# Binding a TIGR01244 family protein from Bartonella

The site on this Bartonella TIGR01244 family protein mixes hydrophobic and acidic side chains across a helix, strands and their connecting loops. A binder has to cover the nonpolar surface without stripping water from charged groups that it cannot pair. The structures and binding effects described here are all computed, and none has been measured.

Target sequence: MTIREIDEDVFVSGQITEEFVDELAQAGFKTIICNRPDKEETTQIDFARIKEKAEKCGMDVYYIPVSPPQLEQATIDHMQTTLQSAKKPILAYCRSGSRSSQLYQLIKNQTTIDKPHCP

Starting design, a helical minibinder of 73 residues: VVDLIKILLQILERYMRRGNARKAKKTLIRLRNLIRKKYRLGKFASKRELRLFKRYRRMYKRLLREYKRQFGA

This is the structural model for those sequences.
Amino acid sequence: MTIREIDEDVFVSGQITEEFVDELAQAGFKTIICNRPDKEETTQIDFARIKEKAEKCGMDVYYIPVSPPQLEQATIDHMQTTLQSAKKPILAYCRSGSRSSQLYQLIKNQTTIDKPHCP
Amino acid sequence: VVDLIKILLQILERYMRRGNARKAKKTLIRLRNLIRKKYRLGKFASKRELRLFKRYRRMYKRLLREYKRQFGA
Repeated sequence: MTIREIDEDVFVSGQITEEFVDELAQAGFKTIICNRPDKEETTQIDFARIKEKAEKCGMDVYYIPVSPPQLEQATIDHMQTTLQSAKKPILAYCRSGSRSSQLYQLIKNQTTIDKPHCP
Repeated sequence: VVDLIKILLQILERYMRRGNARKAKKTLIRLRNLIRKKYRLGKFASKRELRLFKRYRRMYKRLLREYKRQFGA
């Protein structure tokens, strides 16, 4: 699992564990965003377990699943609203971090300046 | 834990560059606690993890000295 900074105080990673949530809290993270739908793999740690640990550590936690290849407008709107109010630093995760990064960059481009990179 | 120490060092440098002494101090305290815990446990999964930990611990010590010079803490 590799964690990466994709913007100031915004980080992405692959699947996390309850132990890593505790470490994120010790590192001063305030918000976890789960972009991975439950049940993608049989051994996957369900969001409910991450949520429970995050709340015990005093962090805000959001479930905003992204199921490729579809990216529904409701999902984009939910992520955008969450990012507007989320306390930083933020960690967003999925299987590898790729979906979380792509969703974040899509929203950042829409909210700052119209760019010709329409998918 | 080594990945989180690296992240905290990046955050610390940013706060110091911005002149935010209060948040830099909070970050220093969290770095100190993580580094002390890992050092006391003394268990490393690989030679690479040990090498990174030693590098980041040196960087932490340097940034702590710079913090004190910059803010007089």

Each mutant carries one substitution and is compared with the reference, meaning the best design so far. The starting design is the first reference.

## The faces of helices 1 and 2

Introduced into the binder's first helix, histidine in place of Arg14 is a predicted setback for binding. Arg14 forms a salt bridge with target Glu5, on a strand. Histidine is shorter and mostly uncharged, but the mutant cannot be placed reliably on the target, so the cause of the decline is uncertain. Arg14 stays.

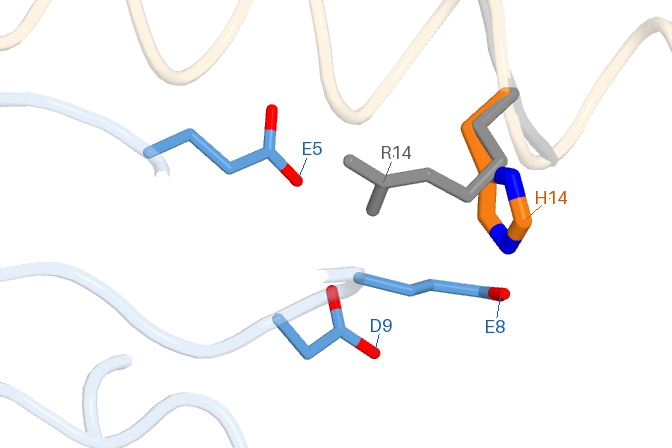
Histidine (orange) in place of Arg14 (gray), with the mutant overlaid on the earlier pose beside target Glu5, Glu8 and Asp9 (blue). These views use one predicted model apiece and draw its polar contacts as dashes; the discussion ignores those that don't recur across predictions.

With tyrosine in place of Lys37, on helix 2, the binder's predicted affinity climbs sharply. Lysine only grazes target Gln26, whereas tyrosine lies against both Asp22 and Gln26 on the target helix. Nearby, binder Leu34 shifts from target Gln26 to Glu23, and binder Lys38 gains packing and a salt bridge with that glutamate. The broad, rigid ring probably covers this surface better than a flexible chain does. This mutant becomes the reference.

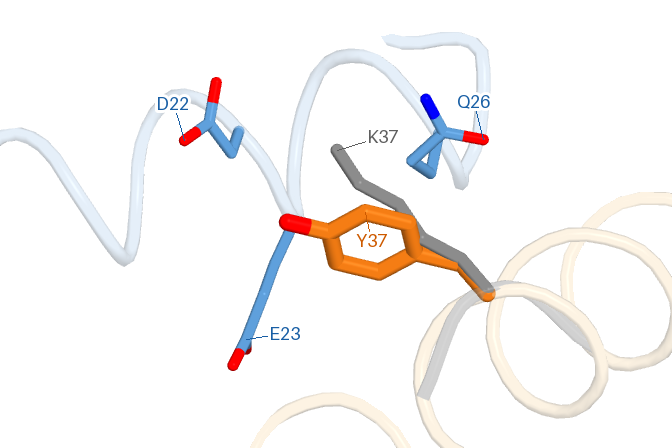
Tyrosine in place of Lys37, with the earlier binder overlaid on the new pose beside target Asp22, Glu23 and Gln26.

Modelled binding with aspartate in place of Lys23 is greatly reduced. This helix 2 lysine rests against target Glu8 and forms a salt bridge with it, while aspartate finds no lasting contact. Reversing the charge near an acidic loop plausibly turns attraction into repulsion. Binder Arg18 picks up a bridge to target Glu8, but binder Lys38 loses its hold on target Glu23. Lys23 is kept.

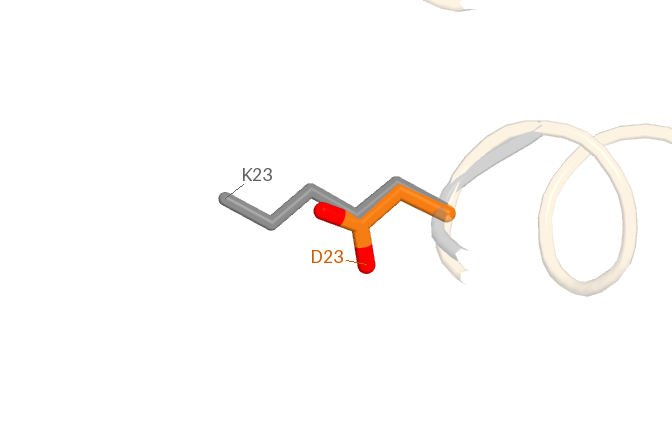
Aspartate in place of Lys23, with the earlier binder overlaid on the new pose and no target residue near enough to draw.

Phenylalanine in place of Arg30, also on helix 2, is a large setback for predicted binding. Arginine sits against target Ala27 and Pro89, and the ring keeps both while adding Gly28. Elsewhere, binder Leu4 gains target Ile3 but parts from Leu24 and Phe29. One reading is that the bulky ring changes how the binder sits, at the expense of hydrophobic packing. The reference retains Arg30.

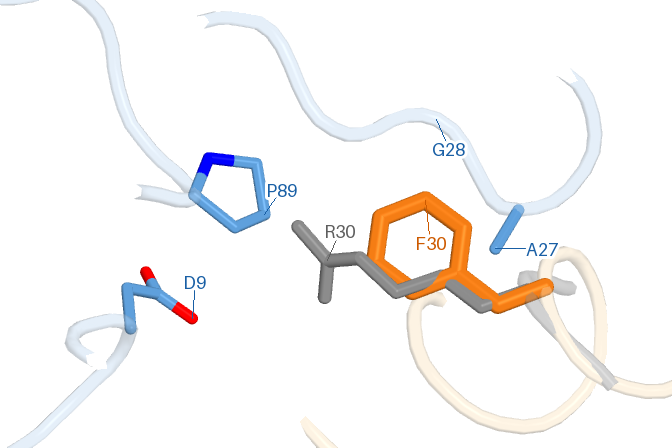
Phenylalanine in place of Arg30, near target Asp9, Ala27, Gly28 and Pro89.

Where serine stands in place of Tyr37, computed affinity falls steeply. Serine touches target Gln26 and hydrogen-bonds to it, but lacks the ring's contact with Asp22. Binder Leu4 again loses target Leu24 and Phe29. An exposed hydrogen bond competes with water, and here it seems a poor exchange for the ring's surface. Tyr37 stays.

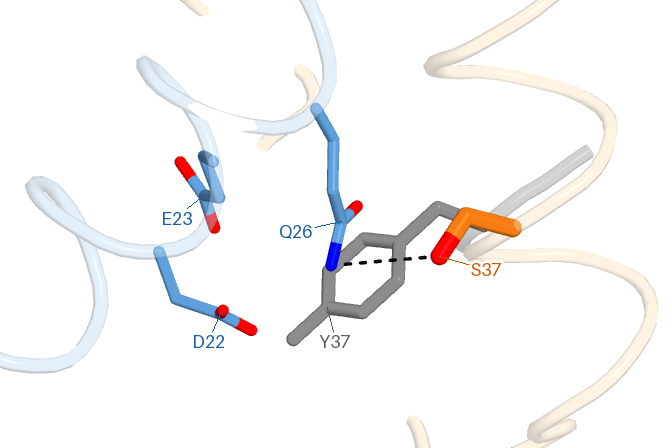
Serine in place of Tyr37, beside target Asp22, Glu23 and Gln26.

## Helix 3 and the start of helix 1

Binding with arginine in place of Gln70 is predicted to be essentially unchanged. Neither side chain makes a persistent contact with the target from this position on helix 3. Extra positive charge apparently offers little without an acidic partner in reach, and the substitution is not carried forward.

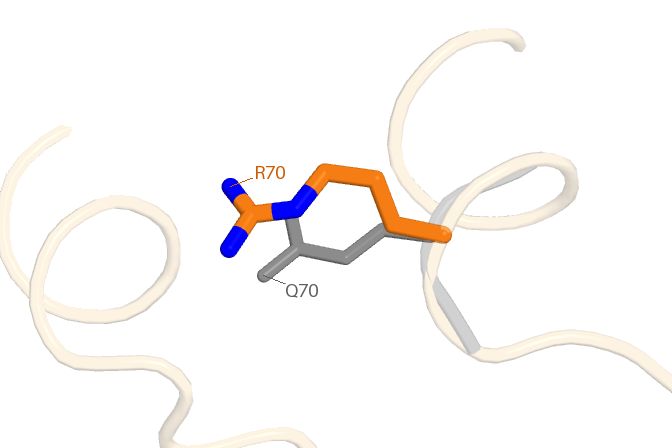
Arginine in place of Gln70, with no target residue close enough to show.

Introduced into helix 1, aspartate in place of Leu4 is a severe setback for modelled binding. Leucine nestles among target Phe20, Glu23, Leu24 and Phe29, a mostly hydrophobic patch with an acidic edge. The mutant has no dependable pose, so its contacts are unknown. Burying a carboxylate there would likely be costly, both in lost hydration and in repulsion from the glutamate. Leu4 remains.

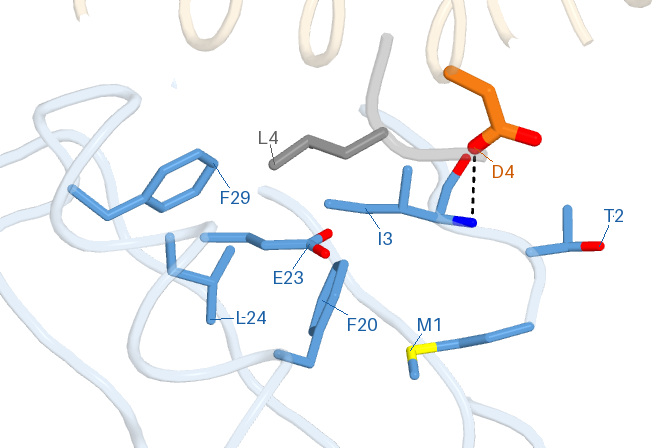
Aspartate in place of Leu4, with target residues including Ile3, Phe20, Glu23, Leu24 and Phe29.

## Along helix 2 and the far end of helix 1

With leucine in place of Tyr37, expected affinity drops far below that of the reference. Leucine only brushes target Gln26, where tyrosine covers both Asp22 and Gln26. The losses also spread: binder Leu4, Ile11 and Lys23 lose packing against target Phe29, Glu5 and Glu8, respectively. Hydrophobicity alone does not appear to replace the ring, and tyrosine is retained.

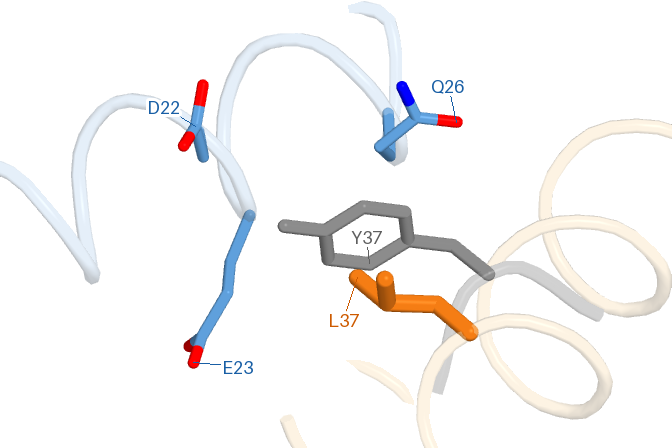
Leucine in place of Tyr37, beside target Asp22, Glu23 and Gln26.

Predicted binding with proline in place of Arg30 is about the same. Proline keeps the contact with target Ala27 and gives up Pro89, while binder Lys38 loses its packing and salt bridge with target Glu23. Proline usually strains a helix, and the contacts do not explain its tolerance here. Taken with the phenylalanine mutant, this suggests that the position can spare its charge more easily than it can house an aromatic ring. Arg30 stays.

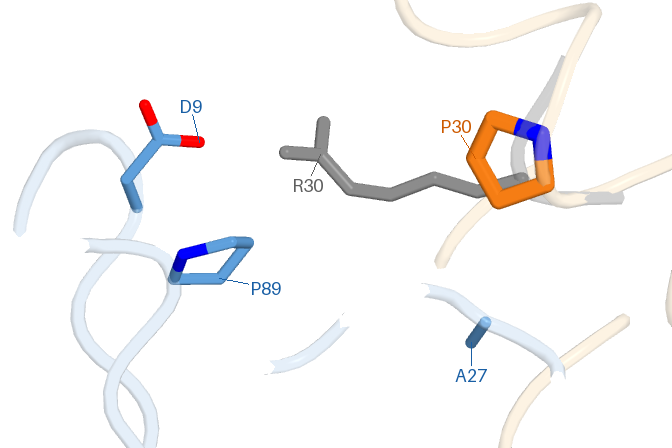
Proline in place of Arg30, near target Asp9, Ala27 and Pro89.

Phenylalanine in place of Tyr15, on helix 1, is a neutral change for computed binding. Tyrosine skims target Glu5 and Glu8, and phenylalanine skims only Glu8, so the hydroxyl seems to contribute little. The bridge from binder Lys38 to target Glu23 again disappears without an evident cost. The reference is unchanged.

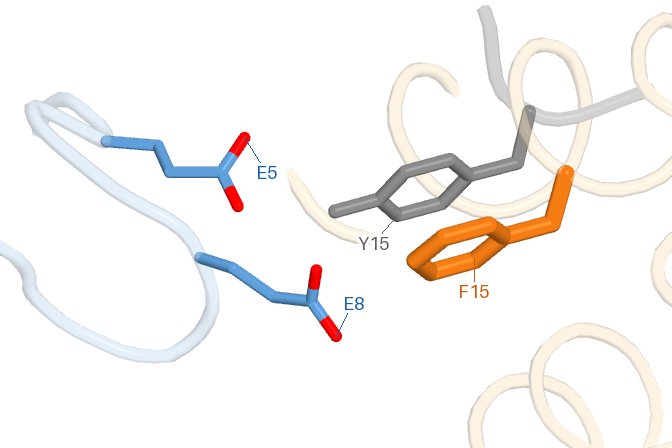
Phenylalanine in place of Tyr15, near target Glu5 and Glu8.

Where glutamine is put in place of Tyr37, predicted affinity falls a long way. Glutamine still leans on target Gln26 but misses Asp22, and binder Leu34 and Lys38 both disengage from target Glu23. Lysine, serine, leucine and glutamine all trail tyrosine, which points to the size and flat shape of its side chain, although the hydroxyl's share is untested. Tyr37 is kept.

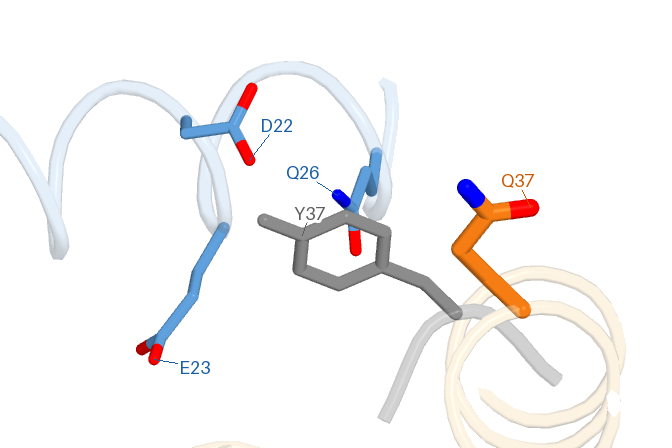
Glutamine in place of Tyr37, beside target Asp22, Glu23 and Gln26.

## Helix 1 and the binder's N-terminus

Binding with valine in place of Ile11 is predicted to improve. Both side chains rest against target Glu5 and Phe11 on the strands, and binder Lys23 gains a salt bridge to target Asp9. Valine keeps the branched, nonpolar character with one carbon fewer, which may let the binder settle closer to the acidic loop. This mutant, carrying Val11 and Tyr37, becomes the reference.

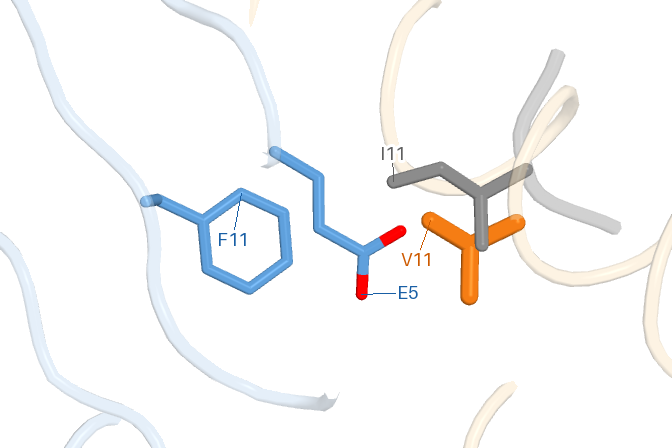
Valine in place of Ile11, beside target Glu5 and Phe11.

Introduced at the binder's N-terminus, tyrosine in place of Val1 is neutral for modelled binding. Valine hardly reaches target Glu23, whereas tyrosine lies against target Met1, Thr17 and Phe20. Meanwhile, binder Ile7 trades target Phe11 for Arg4. The new packing may be offset by that shift, or may be worth little at a mobile chain end. The substitution is not adopted.

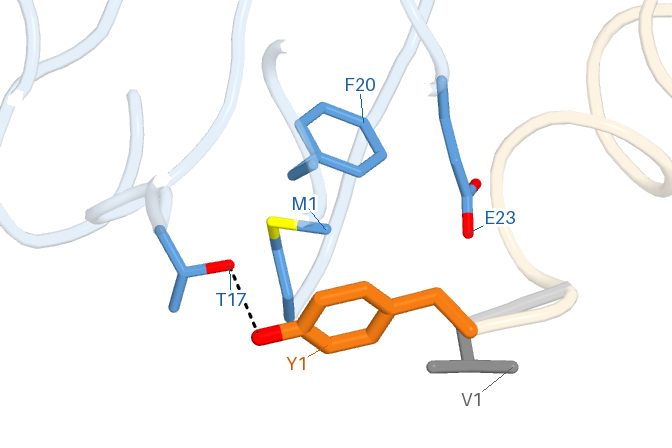
Tyrosine in place of Val1, near target Met1, Thr17, Phe20 and Glu23.

With leucine in place of Asp3, computed affinity is preserved. Aspartate makes glancing contact with target Met1 and Ile3, and leucine settles against Ile3. Among other changes, binder Arg40 gains a hydrogen bond to target Gln26, while binder Leu4 and Ile7 lose target Phe29 and Phe11, respectively. Gains and losses appear to cancel, and Asp3 stays.

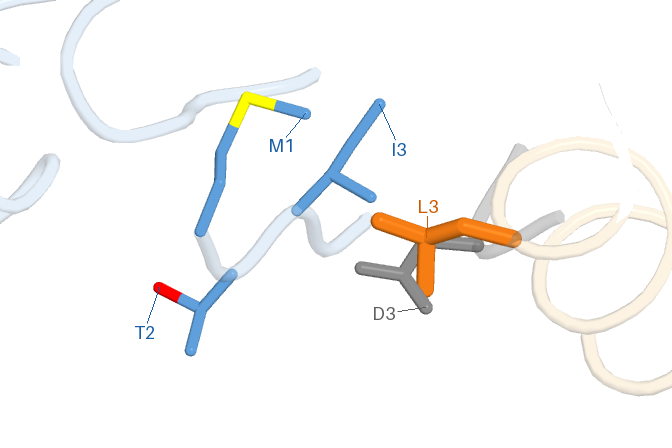
Leucine in place of Asp3, near target Met1, Thr2 and Ile3.

Expected binding with glutamate in place of Tyr15 is about level with the reference. Tyrosine's faint contacts with target Glu5 and Glu8 give way to no stable contact, and binder Lys23 loses its bridge to target Asp9. With both phenylalanine and glutamate tolerated, position 15 seems peripheral to the interface. Tyr15 remains.

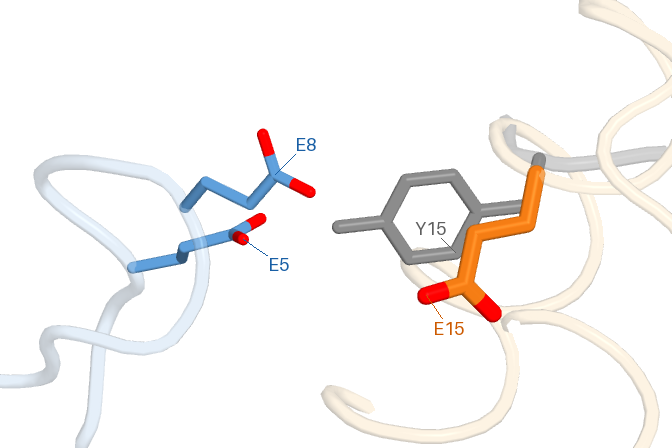
Glutamate in place of Tyr15, near target Glu5 and Glu8.

Tryptophan in place of Ile7 is a major setback for predicted binding. Isoleucine fits against target Ile3 and Phe11, while tryptophan meets Thr2 and Ile3 and leaves Phe11. Binder Leu4 also loses target Phe29, and binder Arg30 loses a hydrogen bond to the backbone of target Gly28. The indole is probably too large to lie against the strands without displacing its neighbours. Ile7 is kept.

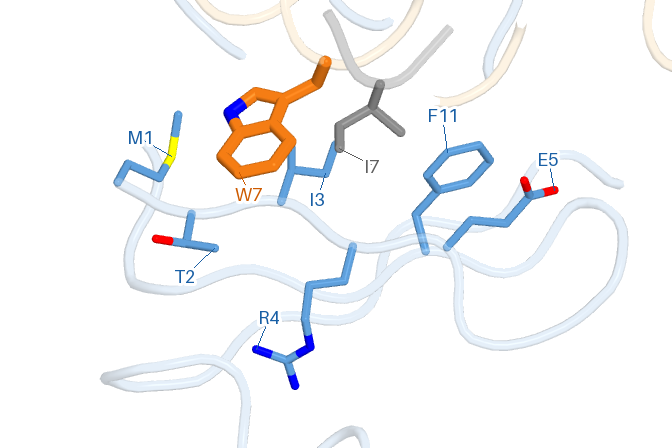
Tryptophan in place of Ile7, with target residues including Thr2, Ile3 and Phe11.

Where serine stands in place of Val1, the binder's predicted affinity climbs. Valine is only marginally in contact with target Glu23, and serine is similarly loose against target Met1 and Glu23, so the contacts do not account for the gain. A small polar residue may simply suit this exposed end. Ser1 joins Val11 and Tyr37 in the reference.

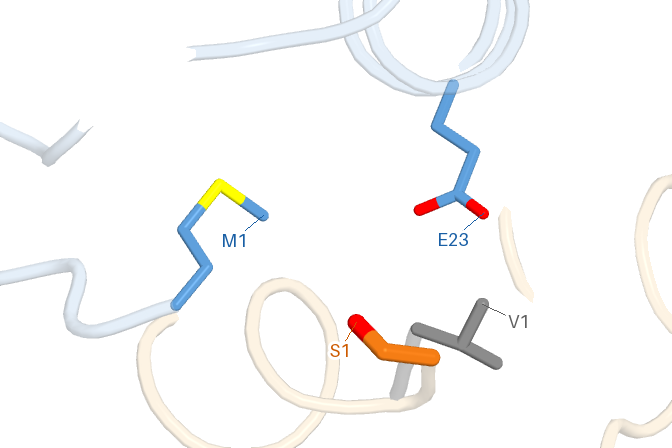
Serine in place of Val1, near target Met1 and Glu23.

Modelled binding with glutamine in place of Arg14 is effectively unchanged. The salt bridge with target Glu5 dwindles to a light touch, so it appears dispensable in this reference. Loss of charge alone is therefore a doubtful explanation for the histidine mutant, although that one is built on the starting design. Arg14 stays.

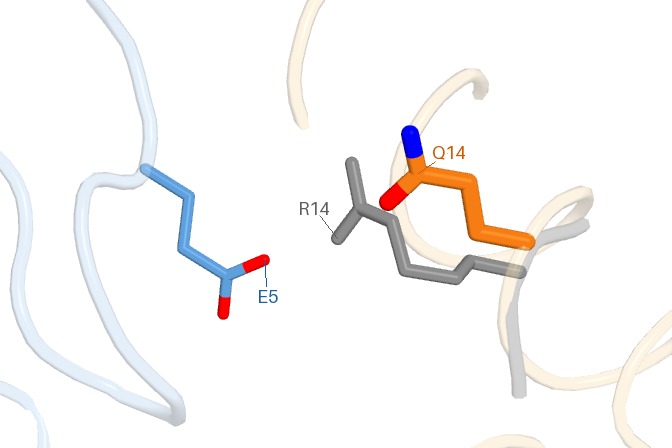
Glutamine in place of Arg14, beside target Glu5.

## The whole interface

The best design overall has serine in place of Val1, valine in place of Ile11 and tyrosine in place of Lys37. It is predicted to bind far better than the starting design, and its interface is modelled with confidence.

Final sequence: SVDLIKILLQVLERYMRRGNARKAKKTLIRLRNLIRYKYRLGKFASKRELRLFKRYRRMYKRLLREYKRQFGA

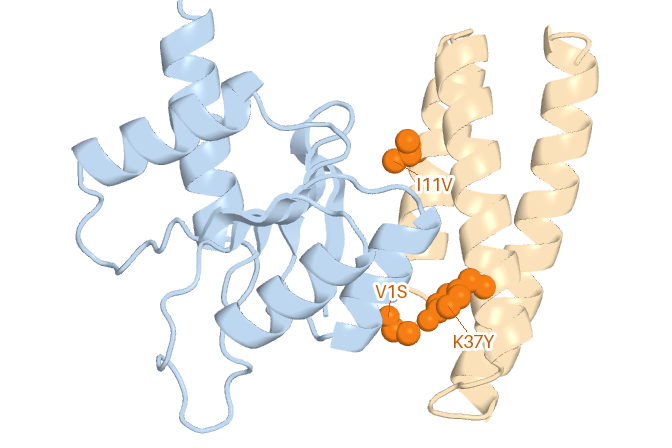
The final complex, with the target in pale blue, the binder in pale orange and the substituted side chains Ser1, Val11 and Tyr37 as orange spheres.

The predictions favor compact hydrophobic side chains along binder helix 1: Leu4 against target Phe20, Glu23, Leu24 and Phe29, Ile7 against target Ile3 and Phe11, and Val11 against target Glu5 and Phe11. On helix 2 they strongly favor tyrosine at position 37, which rests on target Gln26 in the final model, and lysine over aspartate at position 23, opposite target Glu8 and Asp9. Binder Arg30, Leu34 and Lys38 complete that face around target Glu23, Ala27 and Gly28.

Serine is preferred at the binder's N-terminus. Binder positions 3, 15 and 70 tolerate the substitutions tried, and the salt bridges from Arg14 and Lys38 can each be lost at little predicted cost. The choices to avoid in the binder, on these predictions, are aspartate at 4 or 23, a bulky aromatic at 7 or 30, histidine at 14, and lysine, serine, leucine or glutamine at 37.